# Reading an interface edit by edit: a small helical binder against an EIIB domain

The target is the PTS EIIB type-2 domain-containing protein from Bacillota.

Target sequence: MKIACVCAMGLGSSLILRMTVETALKQLHMKDVEVEVVDTSTARGSQADIIVSSHSFCEQLSDMGVAMIEVVNYTDANYIKEQLQKILFAQ

Starting binder, our first baseline: SNEDKAKQRGTIEEFLEALRHMSPAAALREIEEVLEHVKNFPDAEVQREYRKLAARADEYARRGSVTDEEREELLRLARALLIAEFVN

The predicted pose of the binder on its target:
């Protein structure tokens, strides 16, 4: 399974979002999940199962037919965990 | 688990290595971006590491210059903060 973090800018923000996704996966005890940071054009070719990004980028990529986790607070691991549970386990 | 902690440490080291290959001023800007995201948290250890890194970054930003040695100091402090926030 592959999760793509789509960020516009900066290595710092991208790191925080990736680390927060990894924390959520750790709390779910999920293994064999690839997490990558990509721009929007790379995201379209990435074959990601789930996209994690801001509202603006999730809207831009909405035609991909890929599950989206829209984040406001890049450090909110609990929110990402809850969204992953809904997507993966129909909760 | 130890595998999960190792993965997150690996992610941190990739970030720090990228900053080591950019100019000291550019590395400072990336560190300031990290600080902005993690400035509000309840954990006392994270707050302590945040204050150390923020004080150094503020000093270098106020001065308007960063040396190679000062970049390495920022990276060392950033590692401590990121481990405290995400790995512990």
């Amino acid at each position: 399974m592959k999760i793509a973090c789509v960020c516009a800018m900066g290595l710092g923000s991208s790191l925080i979002l990736r680390m927060t996704v990894e924390t959520a996966l750790k709390q779910l005890h999920m293994k064999d999940v690839e997490v990558e940071v990509v721009d929007t054009s790379t995201a379209r070719g990435s074959q990601a199962d789930i996209i994690v990004s801001s509202h603006s980028f999730c809207e831009q990529l909405s035609d991909m037919g890929v599950a989206m986790i829209e984040v406001v607070n890049y450090t909110d691991a609990n929110y990402i965990k809850e969204q992953l549970q809904k997507i993966l386990f129909a909760q | 688990s130890n595998e999960d902690k190792a993965k997150q440490r690996g992610t941190i080291e990739e970030f720090l290595e990228a900053l080591r290959h950019m100019s000291p001023a550019a590395a400072l800007r990336e560190i300031e971006e990290v600080l902005e995201h993690v400035k509000n948290f309840p954990d006392a250890e994270v707050q302590r590491e945040y204050r150390k890194l923020a004080a150094r970054a503020d000093e270098y930003a106020r001065r308007g210059s960063v040396t190679d040695e000062e970049r390495e100091e920022l990276l060392r402090l950033a590692r401590a903060l990121l481990i405290a926030e995400f790995v512990n």

Nobody has made or tested any of these binders; every structure, contact and binding effect here is computed.

## The start of helix 1 and the loop after it

The first variant carries two edits, p.Asp4Gly and p.Ser23Pro. Under this pair, binding to the target is predicted to be better, so both edits are carried forward. Asp4 sits in helix 1, where it rests against the target's Lys26; Gly4 has no side chain to do that, and the contact all but disappears. Position 23 is in a loop and has no steady target contact before or after. The contacts therefore don't explain the gain. Proline may stiffen the loop, but the two edits came together and neither can be credited.

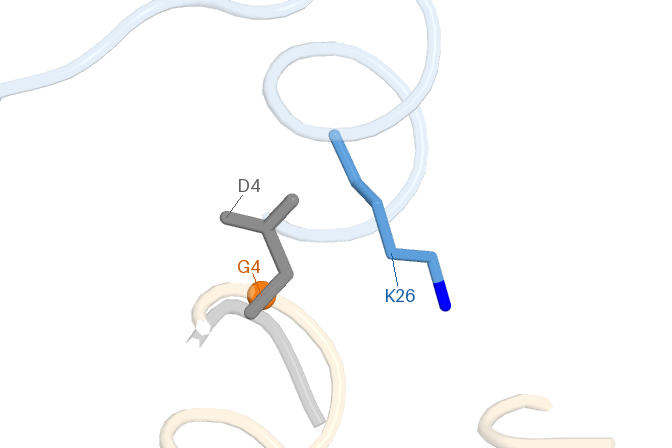
Close-up of p.Asp4Gly, with the old side chain in gray, the new one in orange and the target's Lys26 in blue. Throughout, dashed lines are the polar contacts of just the one model drawn; the text counts only contacts that most of the models share.

## Helix 2 at the glycine stretch

Next comes p.Glu30Leu. This variant binds the target much worse, probably, and the baseline stays put. In the baseline, Glu30 lies against the target's Gly10 and Leu11, and its side chain hydrogen-bonds to the backbone of Leu11 and Gly12. The model of the Leu30 variant isn't reliable enough to read contacts from. What we can say is that leucine's side chain cannot hydrogen-bond, so those backbone partners would probably go unsatisfied.

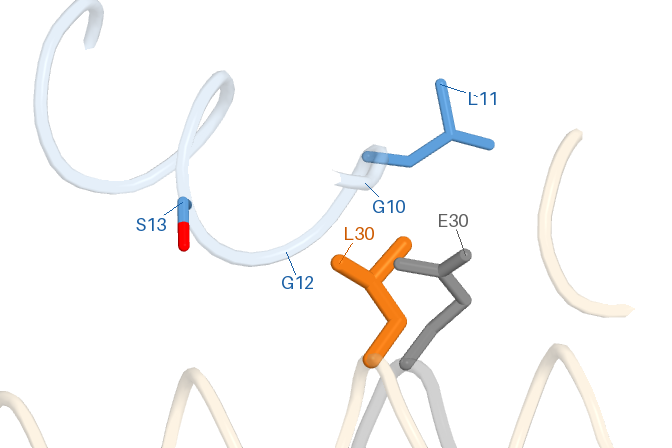
Close-up of p.Glu30Leu, the variant laid onto the earlier design's pose, with the target's Gly10, Leu11, Gly12 and Ser13.

## Helix 4, near the end of the chain

Now p.Glu85Leu, in helix 4. Introducing it into the binder increases its predicted affinity for the target, and Leu85 joins the baseline. Glu85 only grazes the target's Thr75; Leu85 only grazes Ile16. Elsewhere, the binder's Phe41 now rests on Thr75, while Lys7 and Gln8 lose hydrogen bonds to the target's backbone. That is a mixed ledger, and it doesn't fully account for the gain. One modest inference is that an oily side chain suits the neighborhood of Ile16 better than a charged one.

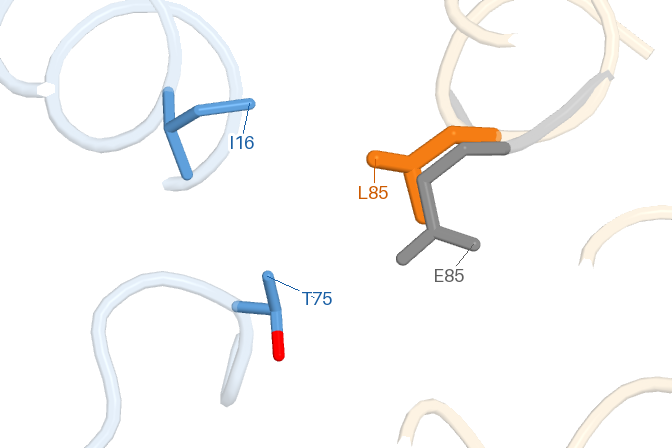
Close-up of p.Glu85Leu, with the target's Ile16 and Thr75.

One residue along is p.Phe86Pro. Its consequence for complex formation with the target is a predicted loss, so Phe86 stays. The phenylalanine ring sits on the target's Ile16, Met19 and Thr20. Pro86 makes no steady contact, and the binder's Thr11 also comes away from Met19. Proline fits poorly within a helix, so a local disturbance there is a plausible part of the cost.

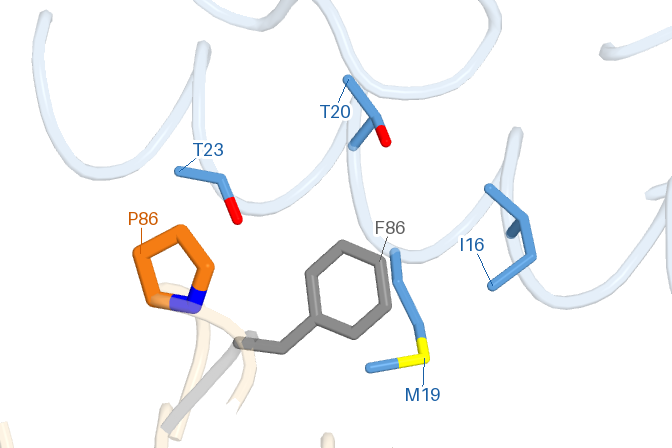
Close-up of p.Phe86Pro, with the target's Ile16, Met19, Thr20 and Thr23.

## Along helix 1

Back in helix 1, we try p.Ala18Phe. Against the target, it makes for an unchanged binder, as far as the prediction can tell, and the baseline keeps Ala18. The small alanine barely reaches the target's Leu11, whereas Phe18 lies firmly against it. So a new oily contact appears, yet no benefit is predicted. Perhaps Leu11 is already well enough covered by its other neighbors.

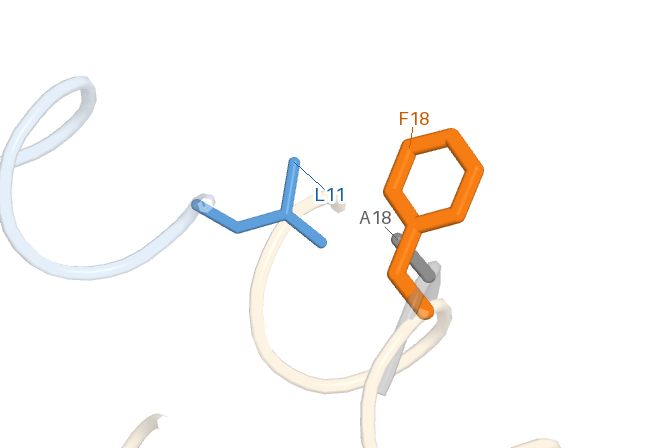
Close-up of p.Ala18Phe, with the target's Leu11.

The following variant is p.Glu14Ile. Scoring against the target places it level with the running best, so it isn't adopted. Glu14 and the target's Arg18 have opposite charges, but in the current baseline they are only in glancing contact. Ile14 has no steady contact at all. The likely reading is that a charge pair held this loosely contributes little, so little is lost with it.

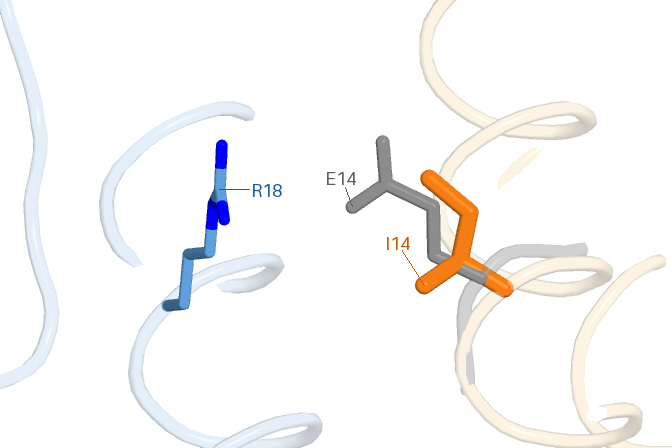
Close-up of p.Glu14Ile, with the target's Arg18.

A few residues earlier in the helix is p.Thr11Gln. Under this edit, predicted binding to the target is unaffected, and Thr11 remains. Thr11 rests on the target's Arg18 and Met19. Gln11 keeps Met19, gives up Arg18 and gains a hydrogen bond to Glu22, while the binder's Lys7 forms a salt bridge with that same Glu22. The polar gains and the lost packing may roughly cancel.

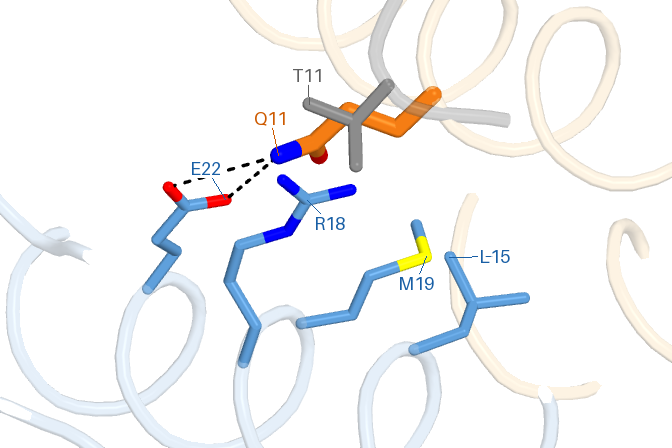
Close-up of p.Thr11Gln, with the target's Leu15, Arg18, Met19 and Glu22.

## Helices 1 and 4 around Leu15

This variant has two edits, p.Phe15Leu and p.Leu82Ala. It binds the target far worse, probably, and is set aside. Phe15, in helix 1, covers the target's Leu11, Gly12 and Leu15; Leu15 of the binder reaches only Leu15 of the target. In helix 4, Leu82 also rests on the target's Leu15, and Ala82 has no steady contact. Glu33 of the binder loses its packing on Gly10 as well. Both edits shrink an oily side chain, which probably leaves the target's Leu15 poorly covered, but the pair can't be split.

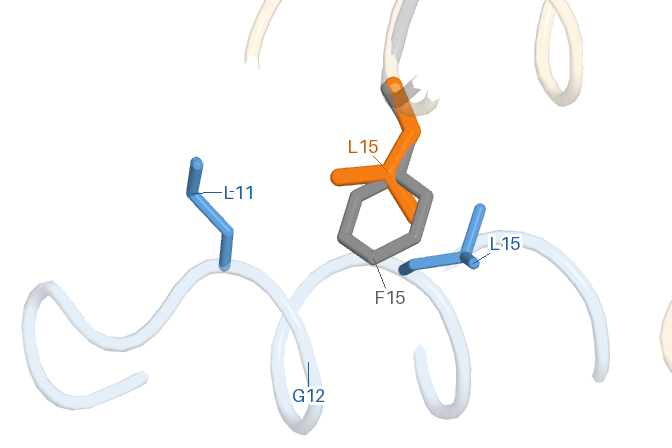
Close-up of p.Phe15Leu, with the target's Leu11, Gly12 and Leu15.

Then three edits at once: p.Thr11Glu, p.Leu19Tyr and p.Leu82Thr. Introducing them into the binder sharply decreases its predicted affinity for the target; the baseline is unchanged. Glu11 forms a salt bridge with the target's Arg18 but sits close to Glu22, which has the same charge. Tyr19 looks useful, lying on Leu11 and hydrogen-bonding to the backbone of Gly12. Thr82 barely reaches Leu15, where Leu82 had packed. The repulsion near Glu22 and the weaker cover on Leu15 are both suspects, and the variant cannot separate them.

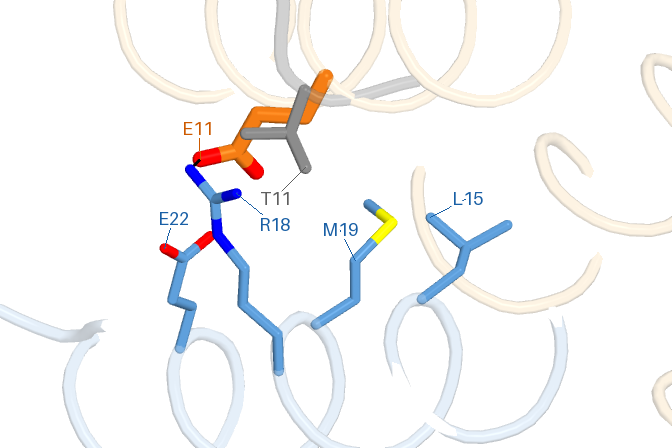
Close-up of p.Thr11Glu, with the target's Leu15, Arg18, Met19 and Glu22.

We return to position 86 with p.Phe86Thr. Its consequence for complex formation with the target is no predicted difference, and Phe86 stays. The ring's contacts with Ile16, Met19 and Thr20 go, along with packing on Met19 by the binder's Gln8 and Thr11. In exchange, the backbone of Thr86 hydrogen-bonds to Lys26, and the side chains of Lys7 and Gln8 regain hydrogen bonds to the backbone of Val33 and Met19. Those polar contacts may compensate for the lost ring.

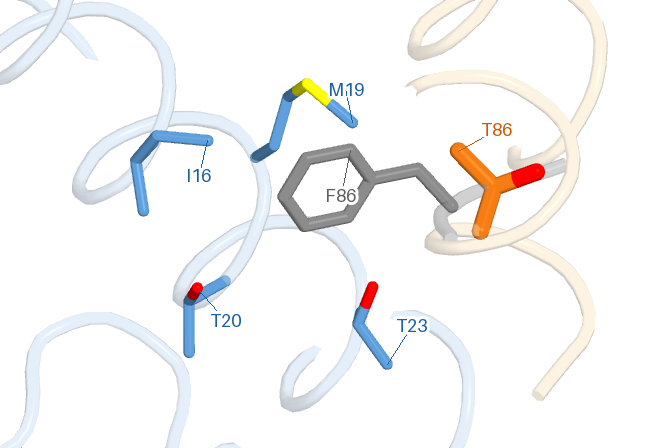
Close-up of p.Phe86Thr, with the target's Ile16, Met19, Thr20 and Thr23.

Another triple follows: p.Leu19His, p.Leu82Ile and p.Val87Ser. Against the target, it makes for a much worse binder, by prediction, and nothing is kept. His19 actually lies more closely on the target's Leu11 than Leu19 did. Ile82 keeps Leu15 and adds Met19. Position 87 has no steady contact either way. The one recorded loss is His37 of the binder leaving Ile16, which seems too little to explain so large a drop. The contacts leave this one open.

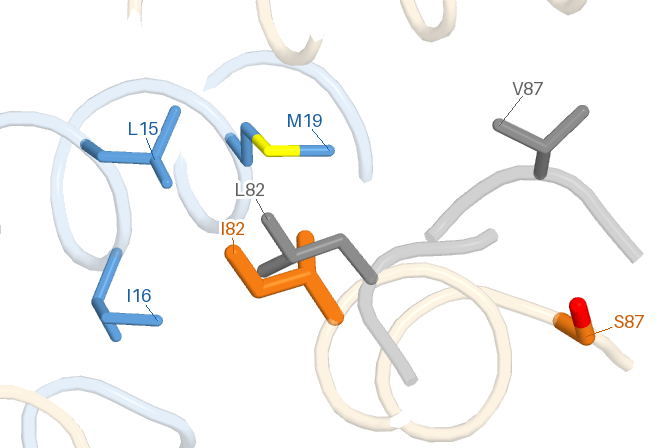
Close-up of p.Leu82Ile and p.Val87Ser, with the target's Leu15, Ile16 and Met19.

## Helices 2 and 4 together

Here p.Glu30Arg is paired with p.Phe86Met. Scoring against the target places the variant far below the running best, so the baseline holds. Neither Arg30 nor Met86 has a steady target contact, so the backbone hydrogen bonds of Glu30 and the packing of Phe86 both vanish. Gln8 and Thr11 also come off Met19. Reversing the charge at position 30 probably hurts, though the second edit keeps that from being proven.

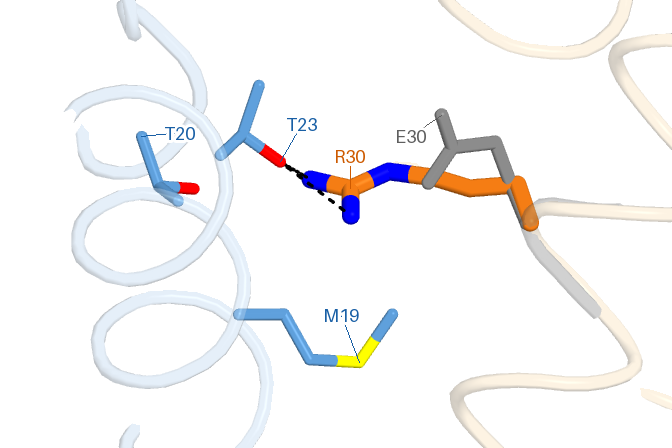
Close-up of p.Glu30Arg, the old binder laid onto the new pose, with the target's Met19, Thr20 and Thr23.

Alone this time, p.Val87Ala. Under this edit, predicted binding to the target is unaffected, and Val87 is retained. Neither side chain has a steady target contact, so a small trim has little to disturb. The model does bring the binder's Lys7 near the target's Arg18, two like charges, with no visible penalty.

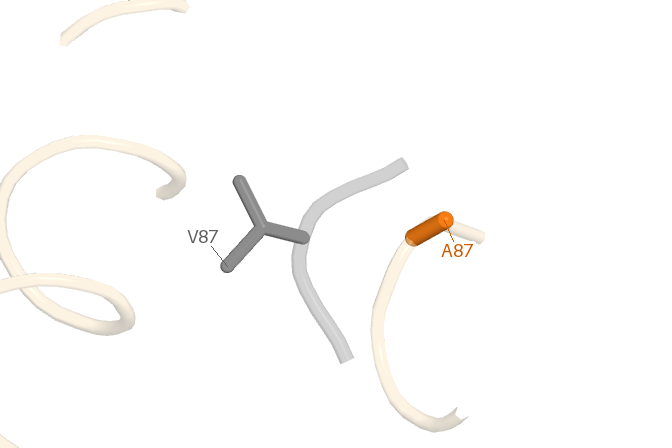
Close-up of p.Val87Ala, with no target residue close enough to be drawn.

Position 30 comes back in the pair p.Glu30Leu and p.Phe86Val. The variant binds the target worse, probably, and is not adopted. Now the pose can be read: Leu30 still lies on the target's Leu11, but the hydrogen bonds to the backbone of Leu11 and Gly12 are gone. Val86 only skims Met19, Thr23 and Lys26. Gln8 regains a hydrogen bond to Met19's backbone, and Leu82 packs on Met19, evidently without making up the difference. Lost polar contacts at position 30 are a likely contributor.

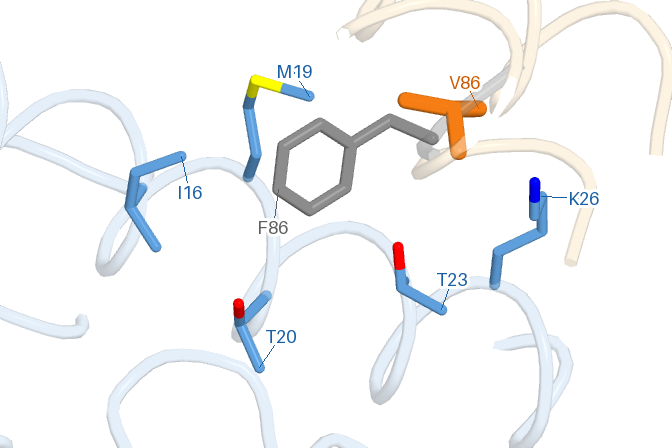
Close-up of p.Phe86Val, with the target's Ile16, Met19, Thr20, Thr23 and Lys26.

## The end of helix 1 and the face of helix 2

In the loop after helix 1 we find p.Met22Tyr. Introducing it leaves the binder's predicted affinity for the target unchanged, and Met22 stays. Met22 only brushes the target's Leu11; Tyr22 lies against it. Meanwhile Glu33 of the binder gives up its packing on Gly10. One contact gained and one lost fits a level result.

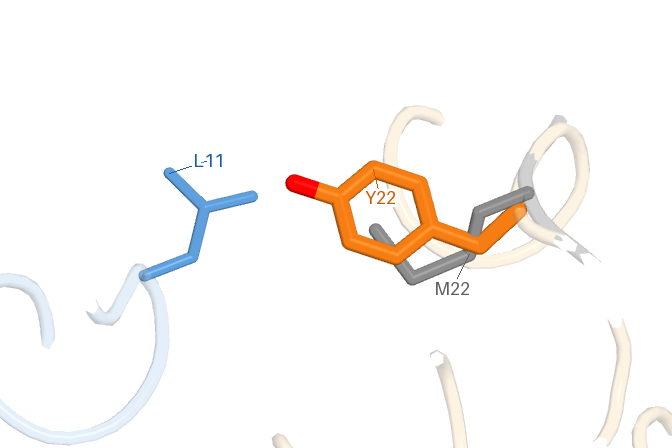
Close-up of p.Met22Tyr, with the target's Leu11.

Three edits now, p.Leu19Asn, p.Val34Thr and p.His37Phe. Their joint consequence for complex formation with the target is a large predicted loss, and the baseline stands. Asn19 grazes Leu11 just as Leu19 did. Thr34 leaves Gly12 and rests on Ile16. Phe37 packs widely, on Met9, Ser13, Ile16 and Tyr74, but it cannot make His37's hydrogen bond to Ser13, and Glu33 loses its own bond to Ser13 too. Ser13 left without polar partners is a reasonable suspicion, shared among three edits.

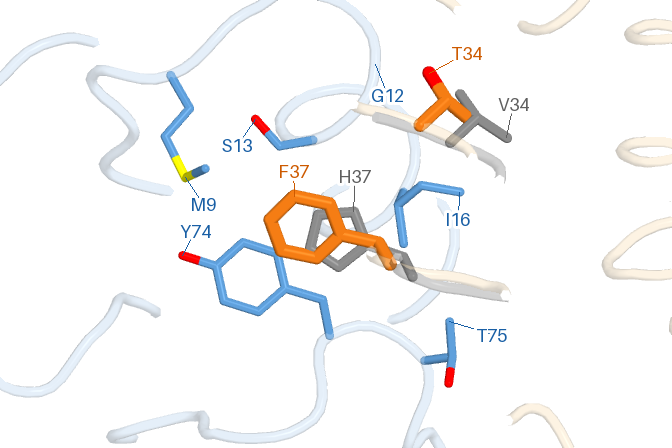
Close-up of p.His37Phe and p.Val34Thr, with the target's Met9, Gly12, Ser13, Ile16, Tyr74 and Thr75.

The next triple is p.Gln8Met, p.Thr11Arg and p.Glu33Lys. Against the target, it makes for a better binder, by prediction, and all three edits enter the baseline. Met8 packs on Met19 and Glu22, where Gln8 had only Met19. Arg11 forms a salt bridge with Glu22 and still packs on Arg18 and Met19, despite sharing Arg18's charge. Lys33 trades Glu33's several bonds around Gly10, Gly12 and Ser13 for one to the backbone of Met9. The new charge pair with Glu22 is a plausible source of the gain, but the three edits share the credit.

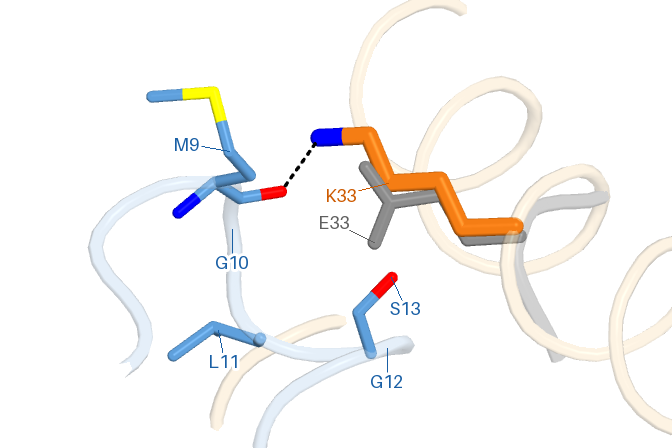
Close-up of p.Glu33Lys, with the target's Met9, Gly10, Leu11, Gly12 and Ser13.

## Across the helices

Against this new baseline we set p.Arg11Phe, p.Glu30Asn and p.Phe86Trp. Scoring against the target places the variant far below the running best, and Arg11, Glu30 and Phe86 all stay. Phe11 still touches Arg18 and Glu22 but has no charge to pair with Glu22. Asn30 keeps the hydrogen bonds to the backbone of Leu11 and Gly12, yet loses the packing. Trp86 scarcely meets Met19, and Lys33 drops its bond to Met9. The missing charge pair may matter, among several losses.

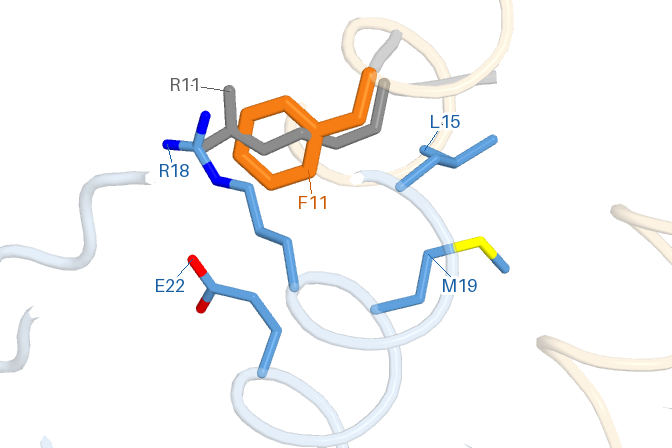
Close-up of p.Arg11Phe, with the target's Leu15, Arg18, Met19 and Glu22.

Finally, p.Phe15Leu returns with p.Ala18Arg and p.Leu19Ala. Under these edits, binding to the target is predicted to be far worse, and the baseline is kept. Leu15 of the binder holds on to the target's Leu11 and Leu15 but not Gly12. Arg18 and Ala19 make only passing contact. Arg11 comes off the target's Arg18, Lys33 loses Met9 and His37 loses Ile16. The smaller side chain at position 15 may loosen the fit, though its partners could contribute.

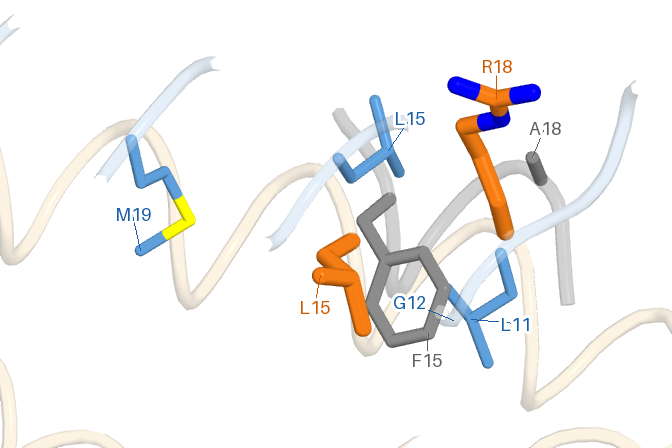
Close-up of p.Phe15Leu and p.Ala18Arg, with the target's Leu11, Gly12, Leu15 and Met19.

The overall best is therefore the baseline carrying p.Asp4Gly, p.Gln8Met, p.Thr11Arg, p.Ser23Pro, p.Glu33Lys and p.Glu85Leu. It is predicted to bind far better than the starting design.

Final binder: SNEGKAKMRGRIEEFLEALRHMPPAAALREIEKVLEHVKNFPDAEVQREYRKLAARADEYARRGSVTDEEREELLRLARALLIALFVN

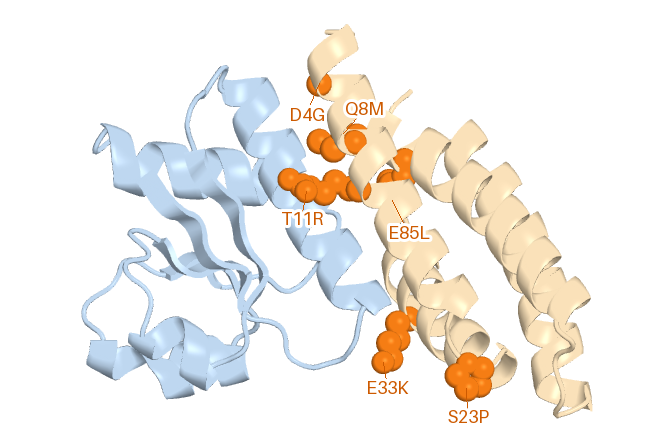
The whole final complex, with the target in pale blue, the binder in pale orange and the side chains that differ from the start as orange spheres.

## What this target wants from a binder

The predictions favor a polar, negatively charged glutamate at position 30, facing the backbone of the target's Leu11 and Gly12. Leucine there is unfavorable even alone; arginine and asparagine appear only in losing combinations.

Around the target's Leu11, Leu15 and Met19, they favor oily cover. Keeping Phe15 and Leu82 is the cautious choice, since every variant that changes them fares far worse, but always with other edits present. The same caution holds for Leu19, Val34 and His37. At position 86, phenylalanine works and threonine does as well, so the ring isn't essential; proline is the one to avoid.

Near Glu22, a positive charge looks useful. Arg11 supplies it, in a winning set with Met8 and Lys33, while glutamine alone at 11 changes nothing. Leu85 is favored on its own; Gly4 and Pro23 are favored as a pair, for reasons the contacts don't show.

Positions 14, 18, 22 and 87 tolerate the single changes tried. Extra contact with Leu11 from 18 or 22 brings no predicted benefit, so more contact is not automatically better.